# Editing a minibinder against a Desulfovibrio CII family protein

The target is a phage regulatory CII family protein from Desulfovibrio.

Target sequence: MEKSMLVTICKSMAQNAPNRLNFETIAKLVGKEYPTLASELSQQPGHKLGAETMLQLMLTTDGREPIHYMARELGGAFVEFPLTGNSLHCLTRGMAECVKEFGEFIVSVAKSLEDGTISSEELTRIGKEGQEALTAILKVMELAKRAGA

Starting binder: MRRRTLPELVREIVRELRRLMKYLIDFRAGQRGEGVDPREAKAKARASVERLRSLFEEFEEALEEYERYLEEN

This is the structural model for those sequences.
């Protein structure tokens, strides 16, 4: 049967984790035997990646790609609150990220419109970039709210 | 004329983003002969991009003003 895109994203997230977090270490931290986790992430027959394991993978790797994918598929956006630190500093960084993400999105759309055609791949990429820009905007709004408290 | 609030600007940006995606989907559909005029959809998409630029510029200015307020207080 068709491979799950969600599990594929989870596998990529685990593979791209920081160098000090190899698969064996990740398995221990999520409470699974290494061969079991590897089979689940490779989508071997009879091996399903459970929702709780997916959450633990995101927490352990500090990646968020699977939940971003889920939010997009449901027509929404995932917004993460900032870590601890100086609230004004976090707002300033959030503003910079917001400008960057929105600018990248607009440039991408403008280029596709100038080309005179738009492919399915371009629509998918633009959709992803738009969600990233929206996420950054919503994050800045939460940072602004906290900075004023 | 009163300046829009940050929440109002975010709501307008979200709505315009959704409109832009619809226009881009329509543009592709029109290119494929699916009963949508691709020239009209492209024009709407271009207009939507310009509205988004304007909305975001206003949003950015409002955020910078708020940051200055926080620095002073």
């Amino acid at each position: 049967m068709e491979k799950s895109m969600l599990v594929t994203i989870c596998k990529s997230m685990a593979q791209n984790a920081p160098n000090r977090l190899n698969f064996e270490t990740i398995a221990k931290l999520v409470g699974k035997e290494y061969p079991t986790l590897a089979s689940e992430l490779s989508q071997q027959p009879g091996h399903k990646l459970g929702a709780e394991t997916m959450l633990q993978l995101m927490l352990t790797t500090d990646g968020r790609e699977p939940i971003h994918y889920m939010a997009r598929e449901l027509g929404g956006a995932f917004v993460e609150f900032p870590l601890t630190g100086n609230s004004l500093h976090c707002l300033t960084r959030g503003m910079a990220e917001c400008v960057k993400e929105f600018g990248e999105f607009i440039v991408s759309v403008a280029k596709s419109l100038e080309d005179g055609t738009i492919s399915s791949e371009e629509l998918t990429r633009i959709g992803k970039e738009g969600q990233e820009a929206l996420t950054a905007i919503l994050k800045v709004m939460e940072l602004a709210k906290r900075a004023g408290a | 004329m009163r300046r829009r609030t940050l929440p109002e600007l975010v709501r307008e940006i979200v709505r315009e983003l959704r409109r832009l995606m619809k226009y881009l989907i329509d543009f592709r559909a029109g290119q494929r002969g699916e009963g949508v005029d691709p020239r009209e959809a492209k024009a709407k998409a271009r207009a939507s991009v310009e509205r988004l630029r304007s909305l975001f510029e206003e949003f950015e200015e409002a955020l910078e003003e708020y940051e200055r307020y926080l620095e002073e207080n």

All structures and binding effects here are computed, not measured.

## The binder's two helices and the target's hydrophobic face

The first mutant changes the binder's M to K at position 21, K to L at 42 and F to N at 56. Predicted binding is far worse than that of the parent, here the starting design. K21 loses the methionine's hold on target I126 and G127, and L42 cannot donate the lysine's hydrogen bond to the target's L113 backbone. Small, polar N56 keeps target F102 and gains I106, but gives up C98, V99 and I137. Any of these losses could contribute.

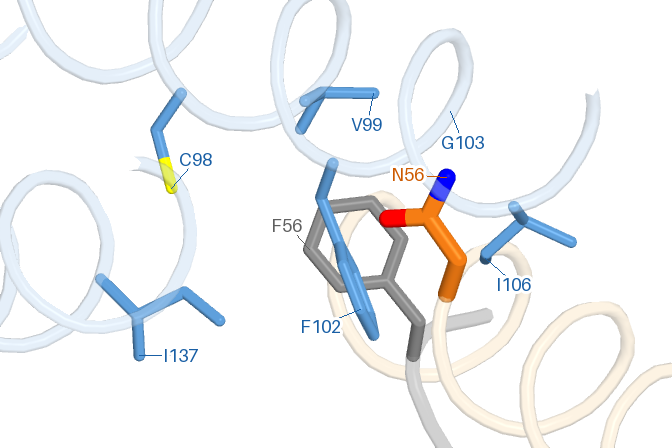
F to N at position 56 near target C98, V99, F102 and I137, with the old side chain gray, the new one orange and the target's residues blue. These views use one predicted model apiece and draw its polar contacts as dashes; the text follows the consensus of the predictions, so the two can differ.

V to F at position 49, with L to E at 70, likely disfavors complex formation strongly. F49 reaches more of the target, adding A110 and L113, but the binder's F27 and A45 lose L113, which suggests crowding. E70 puts a charge where leucine lay against target L88 and A147, and only grazes the latter.

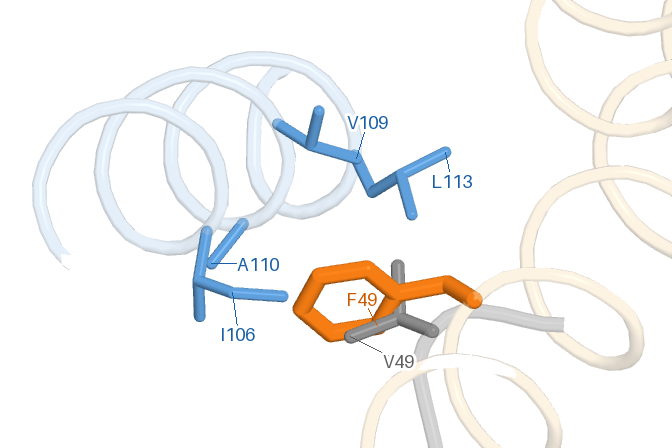
V to F at position 49, beside target I106, V109, A110 and L113.

Under V to F at position 14 and F to W at 27, predicted affinity moves upward. Where valine only brushed target L134, F14 rests on both L134 and L138. W27 keeps target L113, T117 and I118 and adds S112. The larger rings plausibly bury more surface, though their contributions cannot be separated. This mutant becomes the parent.

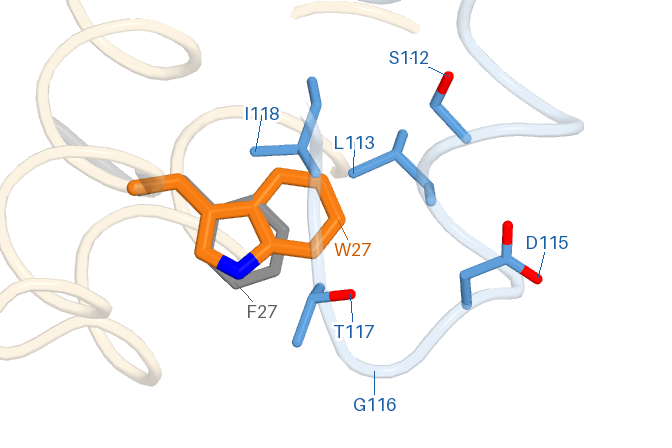
F to W at position 27, with target S112, L113, T117 and I118.

F to L at position 14 and E to H at 64 yield a binder predicted to be about equivalent to the parent, which stays. L14 holds target L134 but not L138, and H64 draws back from target M95. Neither lost contact appears essential.

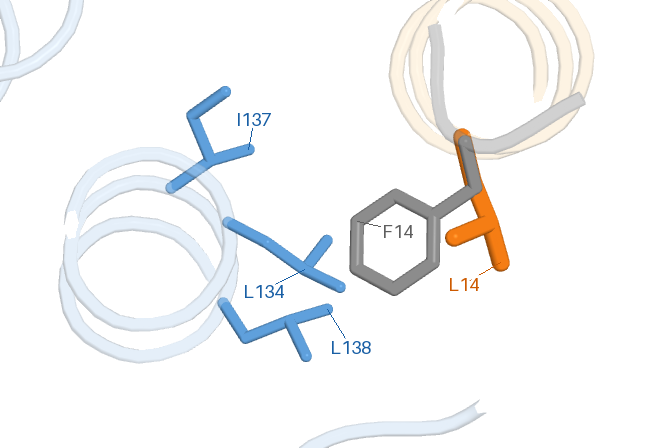
F to L at position 14, near target L134, I137 and L138.

The mutant with Q to H at position 31, A to L at 45 and L to Y at 52 should bind far less avidly than the parent. It has no reliably modelled pose, so any explanation is tentative. In the parent, Q31 hydrogen-bonds to the target's I118 backbone, A45 skims target L113, and L52 sits against target F102 and I106. Larger side chains may not fit these places.

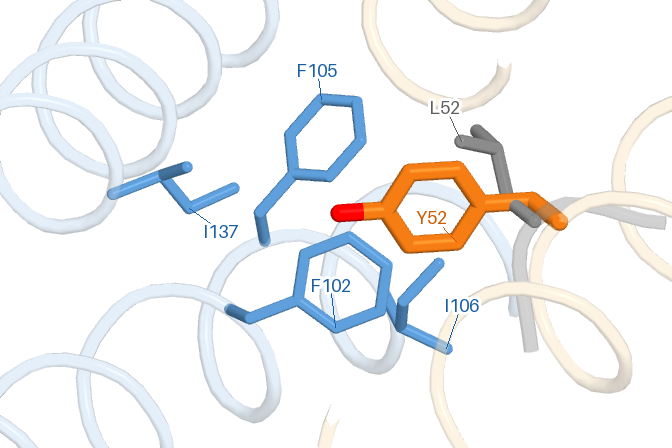
L to Y at position 52, laid onto the parent's pose beside target F102, F105 and I106.

## The target's L88 patch and the loop around I118

With I to M at position 25 and E to F at 67, computed binding is on par with the parent's, so neither is kept. M25 meets target L123 as isoleucine did. F67 gives up a hydrogen bond to target T92 and gains nonpolar contact with L88 and L91, possibly an even trade.

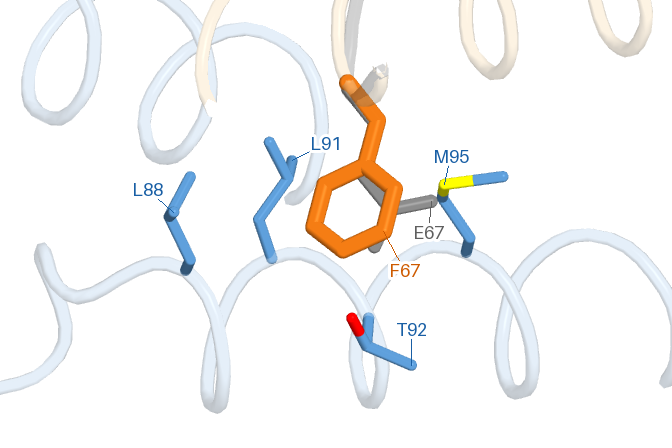
E to F at position 67, among target L88, L91, T92 and M95.

R to F at position 28, F to L at 56 and F to Y at 59 likely disfavor the complex by a wide margin. F28 covers the same target residues as arginine but cannot hydrogen-bond to the I118 backbone. L56 retains only target F102, while Y59 shifts toward target C98 and leaves V140 and M141. Both the loop attachment and the hydrophobic center look poorer.

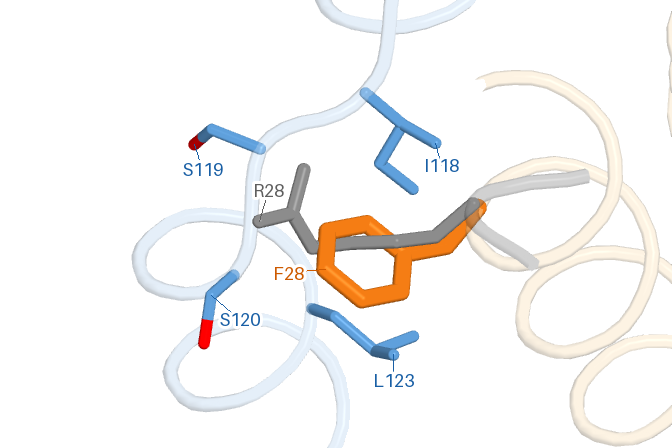
R to F at position 28, against target I118, S119, S120 and L123.

Under R to S at position 2 and K to R at 42, modelled affinity hardly moves, and the parent stands. Position 2 stays clear of the target either way. R42 keeps the hydrogen bond to the target's L113 backbone and drops the one to D115, which seems dispensable.

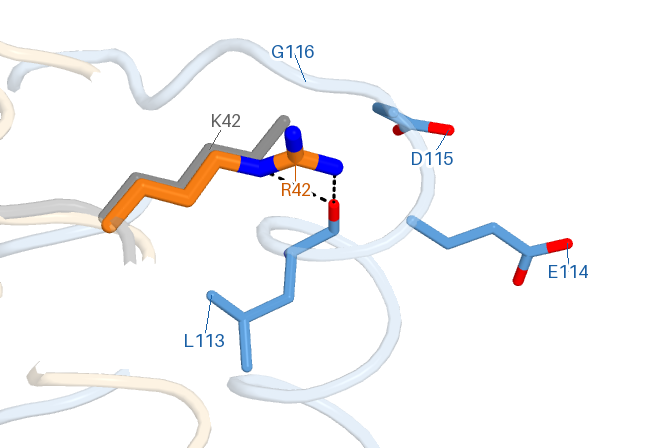
K to R at position 42, beside target L113, E114, D115 and G116.

R to L at position 28 and L to F at 70 yield a looser binder in the prediction. F70 touches target L88 and A147, as leucine did. L28 loses target L123 and, like phenylalanine before it, the hydrogen bond to the I118 backbone. That shared loss points to a need for a donor, though neither edit at 28 comes alone.

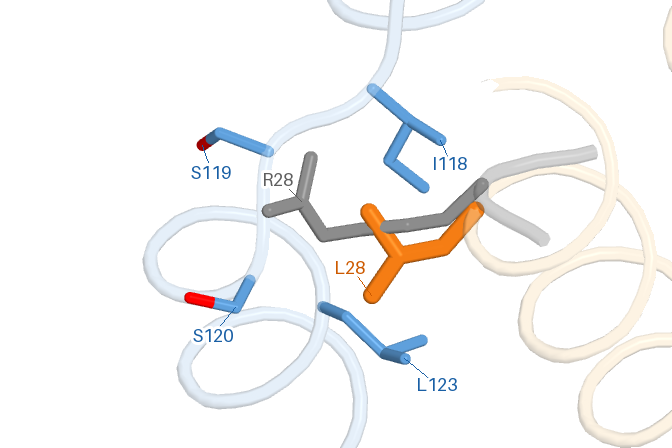
R to L at position 28, with target I118, S119, S120 and L123.

## Helix 1 and the target's F105, V109 and L134

The mutant with F to R at position 14, R to M at 18 and L to E at 20 should bind about as well as the parent, which is retained. R14 keeps target L134 but not L138, M18 leaves target G75, and E20 only skims target F105 and V109. The contacts do not explain why so much loss is tolerated.

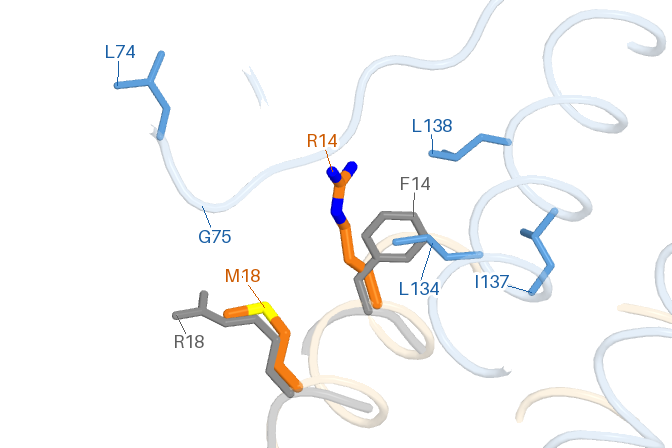
F to R at position 14 and R to M at 18, near target G75, L134 and L138.

After L to V at position 6, F to P at 14 and Y to V at 66, predicted binding is worse than the parent's. V6 falls short of target M141, and V66 loses the hydrogen bond to the target's A144 backbone, touching L91 instead. P14 keeps only target L134, as the tolerated leucine and arginine did, so any harm there more likely comes from proline distorting the helix.

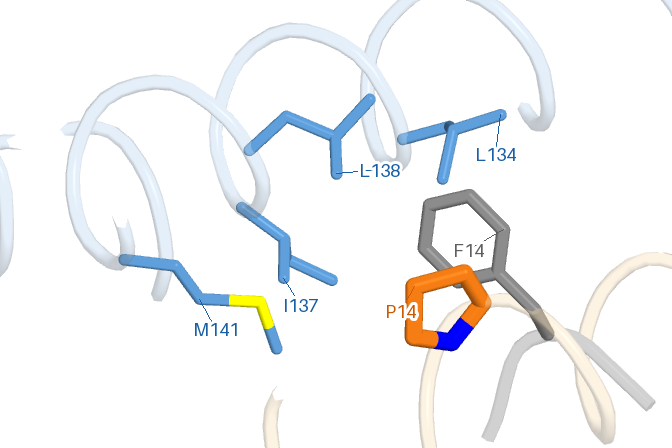
F to P at position 14, facing target L134, I137 and L138.

L to I at position 17, L to F at 24 and K to F at 42 are expected to disfavor complex formation heavily. I17 keeps target F105 and L134. F24 adds target L113, but its bulk may displace neighbors, since the binder's V49 and R53 both lose target I106. F42 cannot hydrogen-bond to the target's backbone, a defect it shares with the earlier leucine but not with arginine.

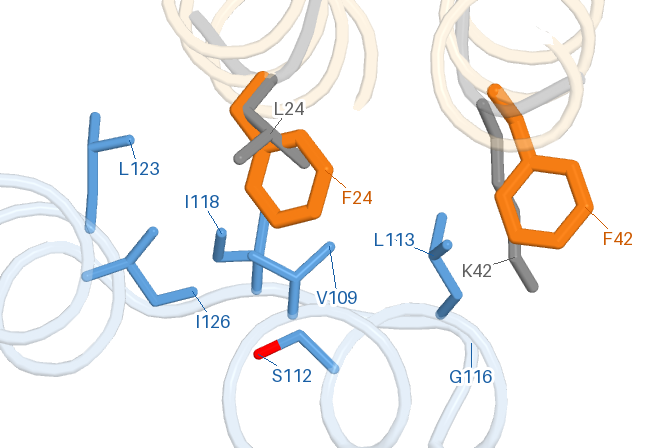
L to F at position 24 and K to F at 42, around target V109, L113, I118 and I126.

## Around the target's F102, F105 and I137

Under V to I at position 10 and L to F at 52, computed affinity falls sharply. I10 keeps target I137 and M141. F52 adds target F105, yet the binder's F56 and F59 both lose target I137, and R53 loses I106. Taken with the tyrosine mutant, this suggests that a ring at 52 pushes helix 2 out of position.

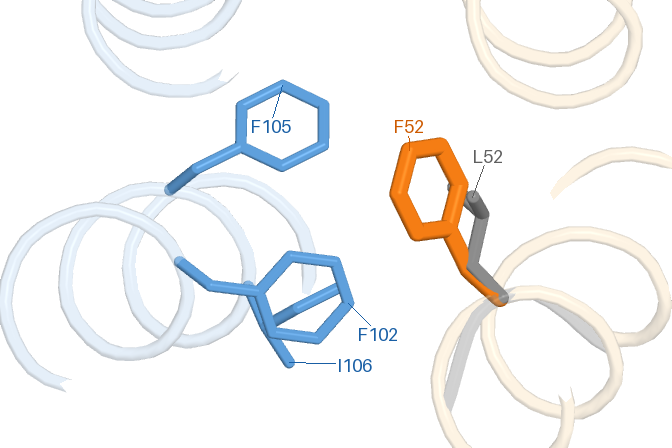
L to F at position 52, against target F102, F105 and I106.

L to I at position 6, L to H at 20 and E to L at 64 yield a much looser binder in the model. I6 loses target M141, as valine did, while L64 stays on target M95. H20 loses target F105, and the binder's L24 slips off target V109. Glutamate at 20 was tolerated with similar losses, so polarity there is not a sufficient explanation.

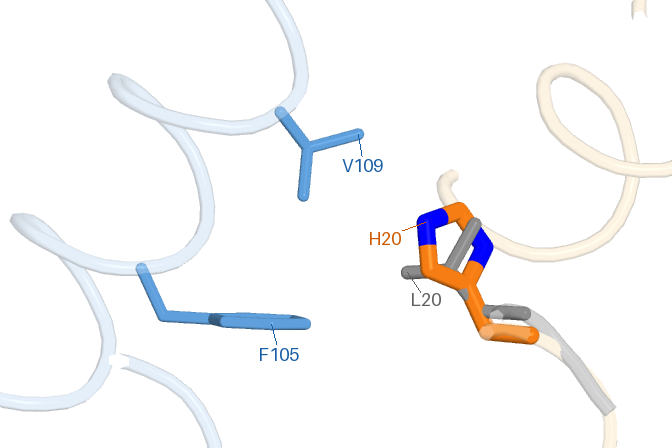
L to H at position 20, beside target F105 and V109.

The mutant with V to Q at position 10, L to Y at 17 and E to H at 67 should bind more avidly than the parent. Q10 keeps target M141 but loses I137. Y17 retains target F105 and L134 and extends over G130, where the absence of a side chain may leave room for a ring. H67 reaches target L88 and L91, as phenylalanine did, while preserving the hydrogen bond to T92. The credit cannot be divided, and all three edits pass into the new parent.

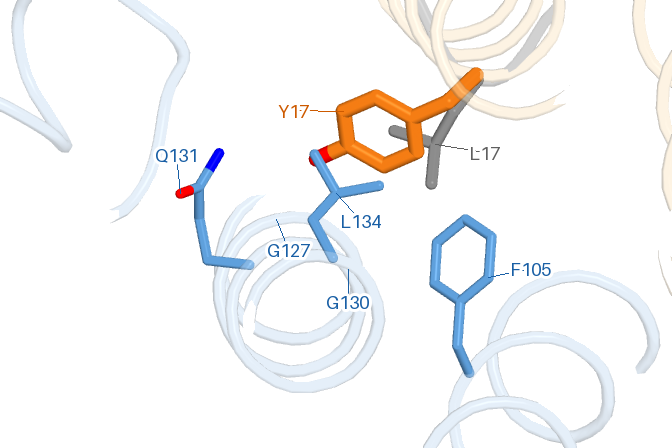
L to Y at position 17, with target F105, G130 and L134.

With I to V at position 25 and F to M at 56, predicted binding is worse than the new parent's. Position 25 only grazes target L123 either way. M56 keeps target C98 and F102 but loses V99 and I137, making it the likelier cause: a flexible chain apparently covers this patch less well than a broad ring.

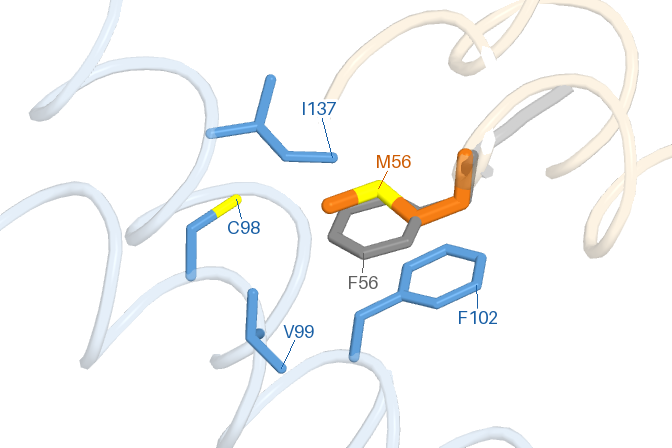
F to M at position 56, among target C98, V99, F102 and I137.

## The target's I118 and I126, and the end of helix 2

M to D at position 21, L to I at 24 and Q to R at 31 likely disfavor complex formation. Short, charged D21 abandons target I126, and I24 makes only glancing contact where leucine sat against target V109, I118 and I126. R31 hydrogen-bonds to the target's G116 backbone in place of I118.

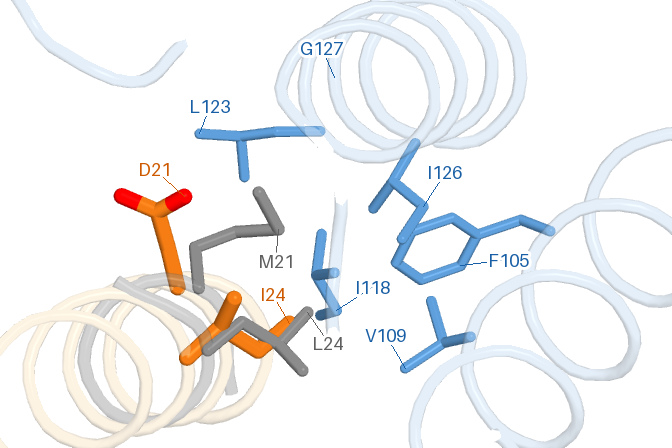
L to I at position 24 and M to D at 21, near target V109, I118 and I126.

Under L to V at position 24 and L to G at 70, expected affinity moves downward. V24 loses target V109 and scarcely reaches I118 and I126. G70 has no side chain to offer target L88 and A147. Both edits plausibly leave hydrophobic surface uncovered, and the parent stays.

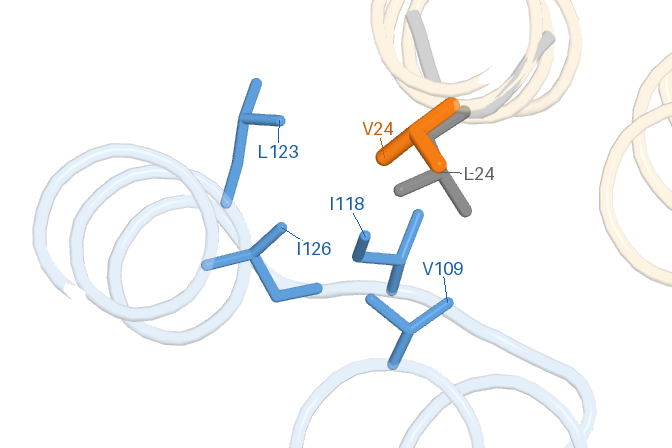
L to V at position 24, facing target V109, I118, L123 and I126.

## What the target wants

The best design overall carries V to Q at position 10, V to F at 14, L to Y at 17, F to W at 27 and E to H at 67. It is predicted to bind better than the start, with a confidently modelled interface.

Final binder: MRRRTLPELQREIFREYRRLMKYLIDWRAGQRGEGVDPREAKAKARASVERLRSLFEEFEEALEEYHRYLEEN

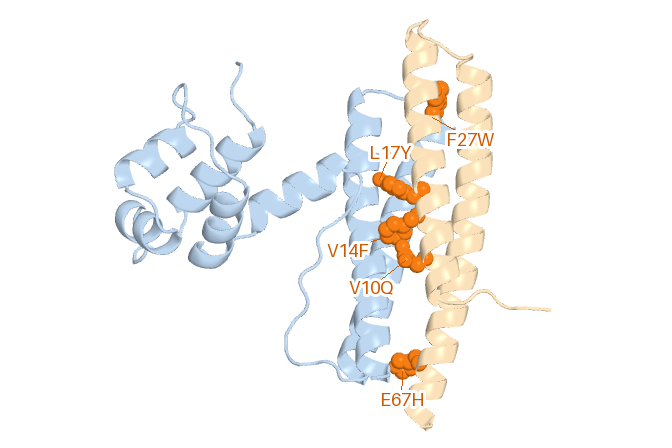
The final complex, with the target pale blue, the binder pale orange and the side chains that differ from the start as orange spheres.

Every mutant combines edits, so these preferences are inferences. The predictions favor a closely fitted hydrophobic center: the binder's F56 across target C98, V99, F102 and I137, F59 beside it, and leucine at 24 and 52. They favor keeping the binder's L6, M21 and L70 against target M141, I126 and L88, respectively.

Rings are favored at binder positions 17 and 27, while 14 tolerates F, L or R. Near the target's loop, the predictions favor side chains that hydrogen-bond to its backbone: R28, Q31, and K or R at 42. Histidine at 67 suits a patch that offers both nonpolar surface and the target's T92 hydroxyl.

The predictions argue against rings at binder positions 24, 49 and 52, smaller side chains at 56, β-branching at 6 and 24, charge at 21 and proline at 14. Touching more of the target seems to help only when the neighboring side chains keep their fit.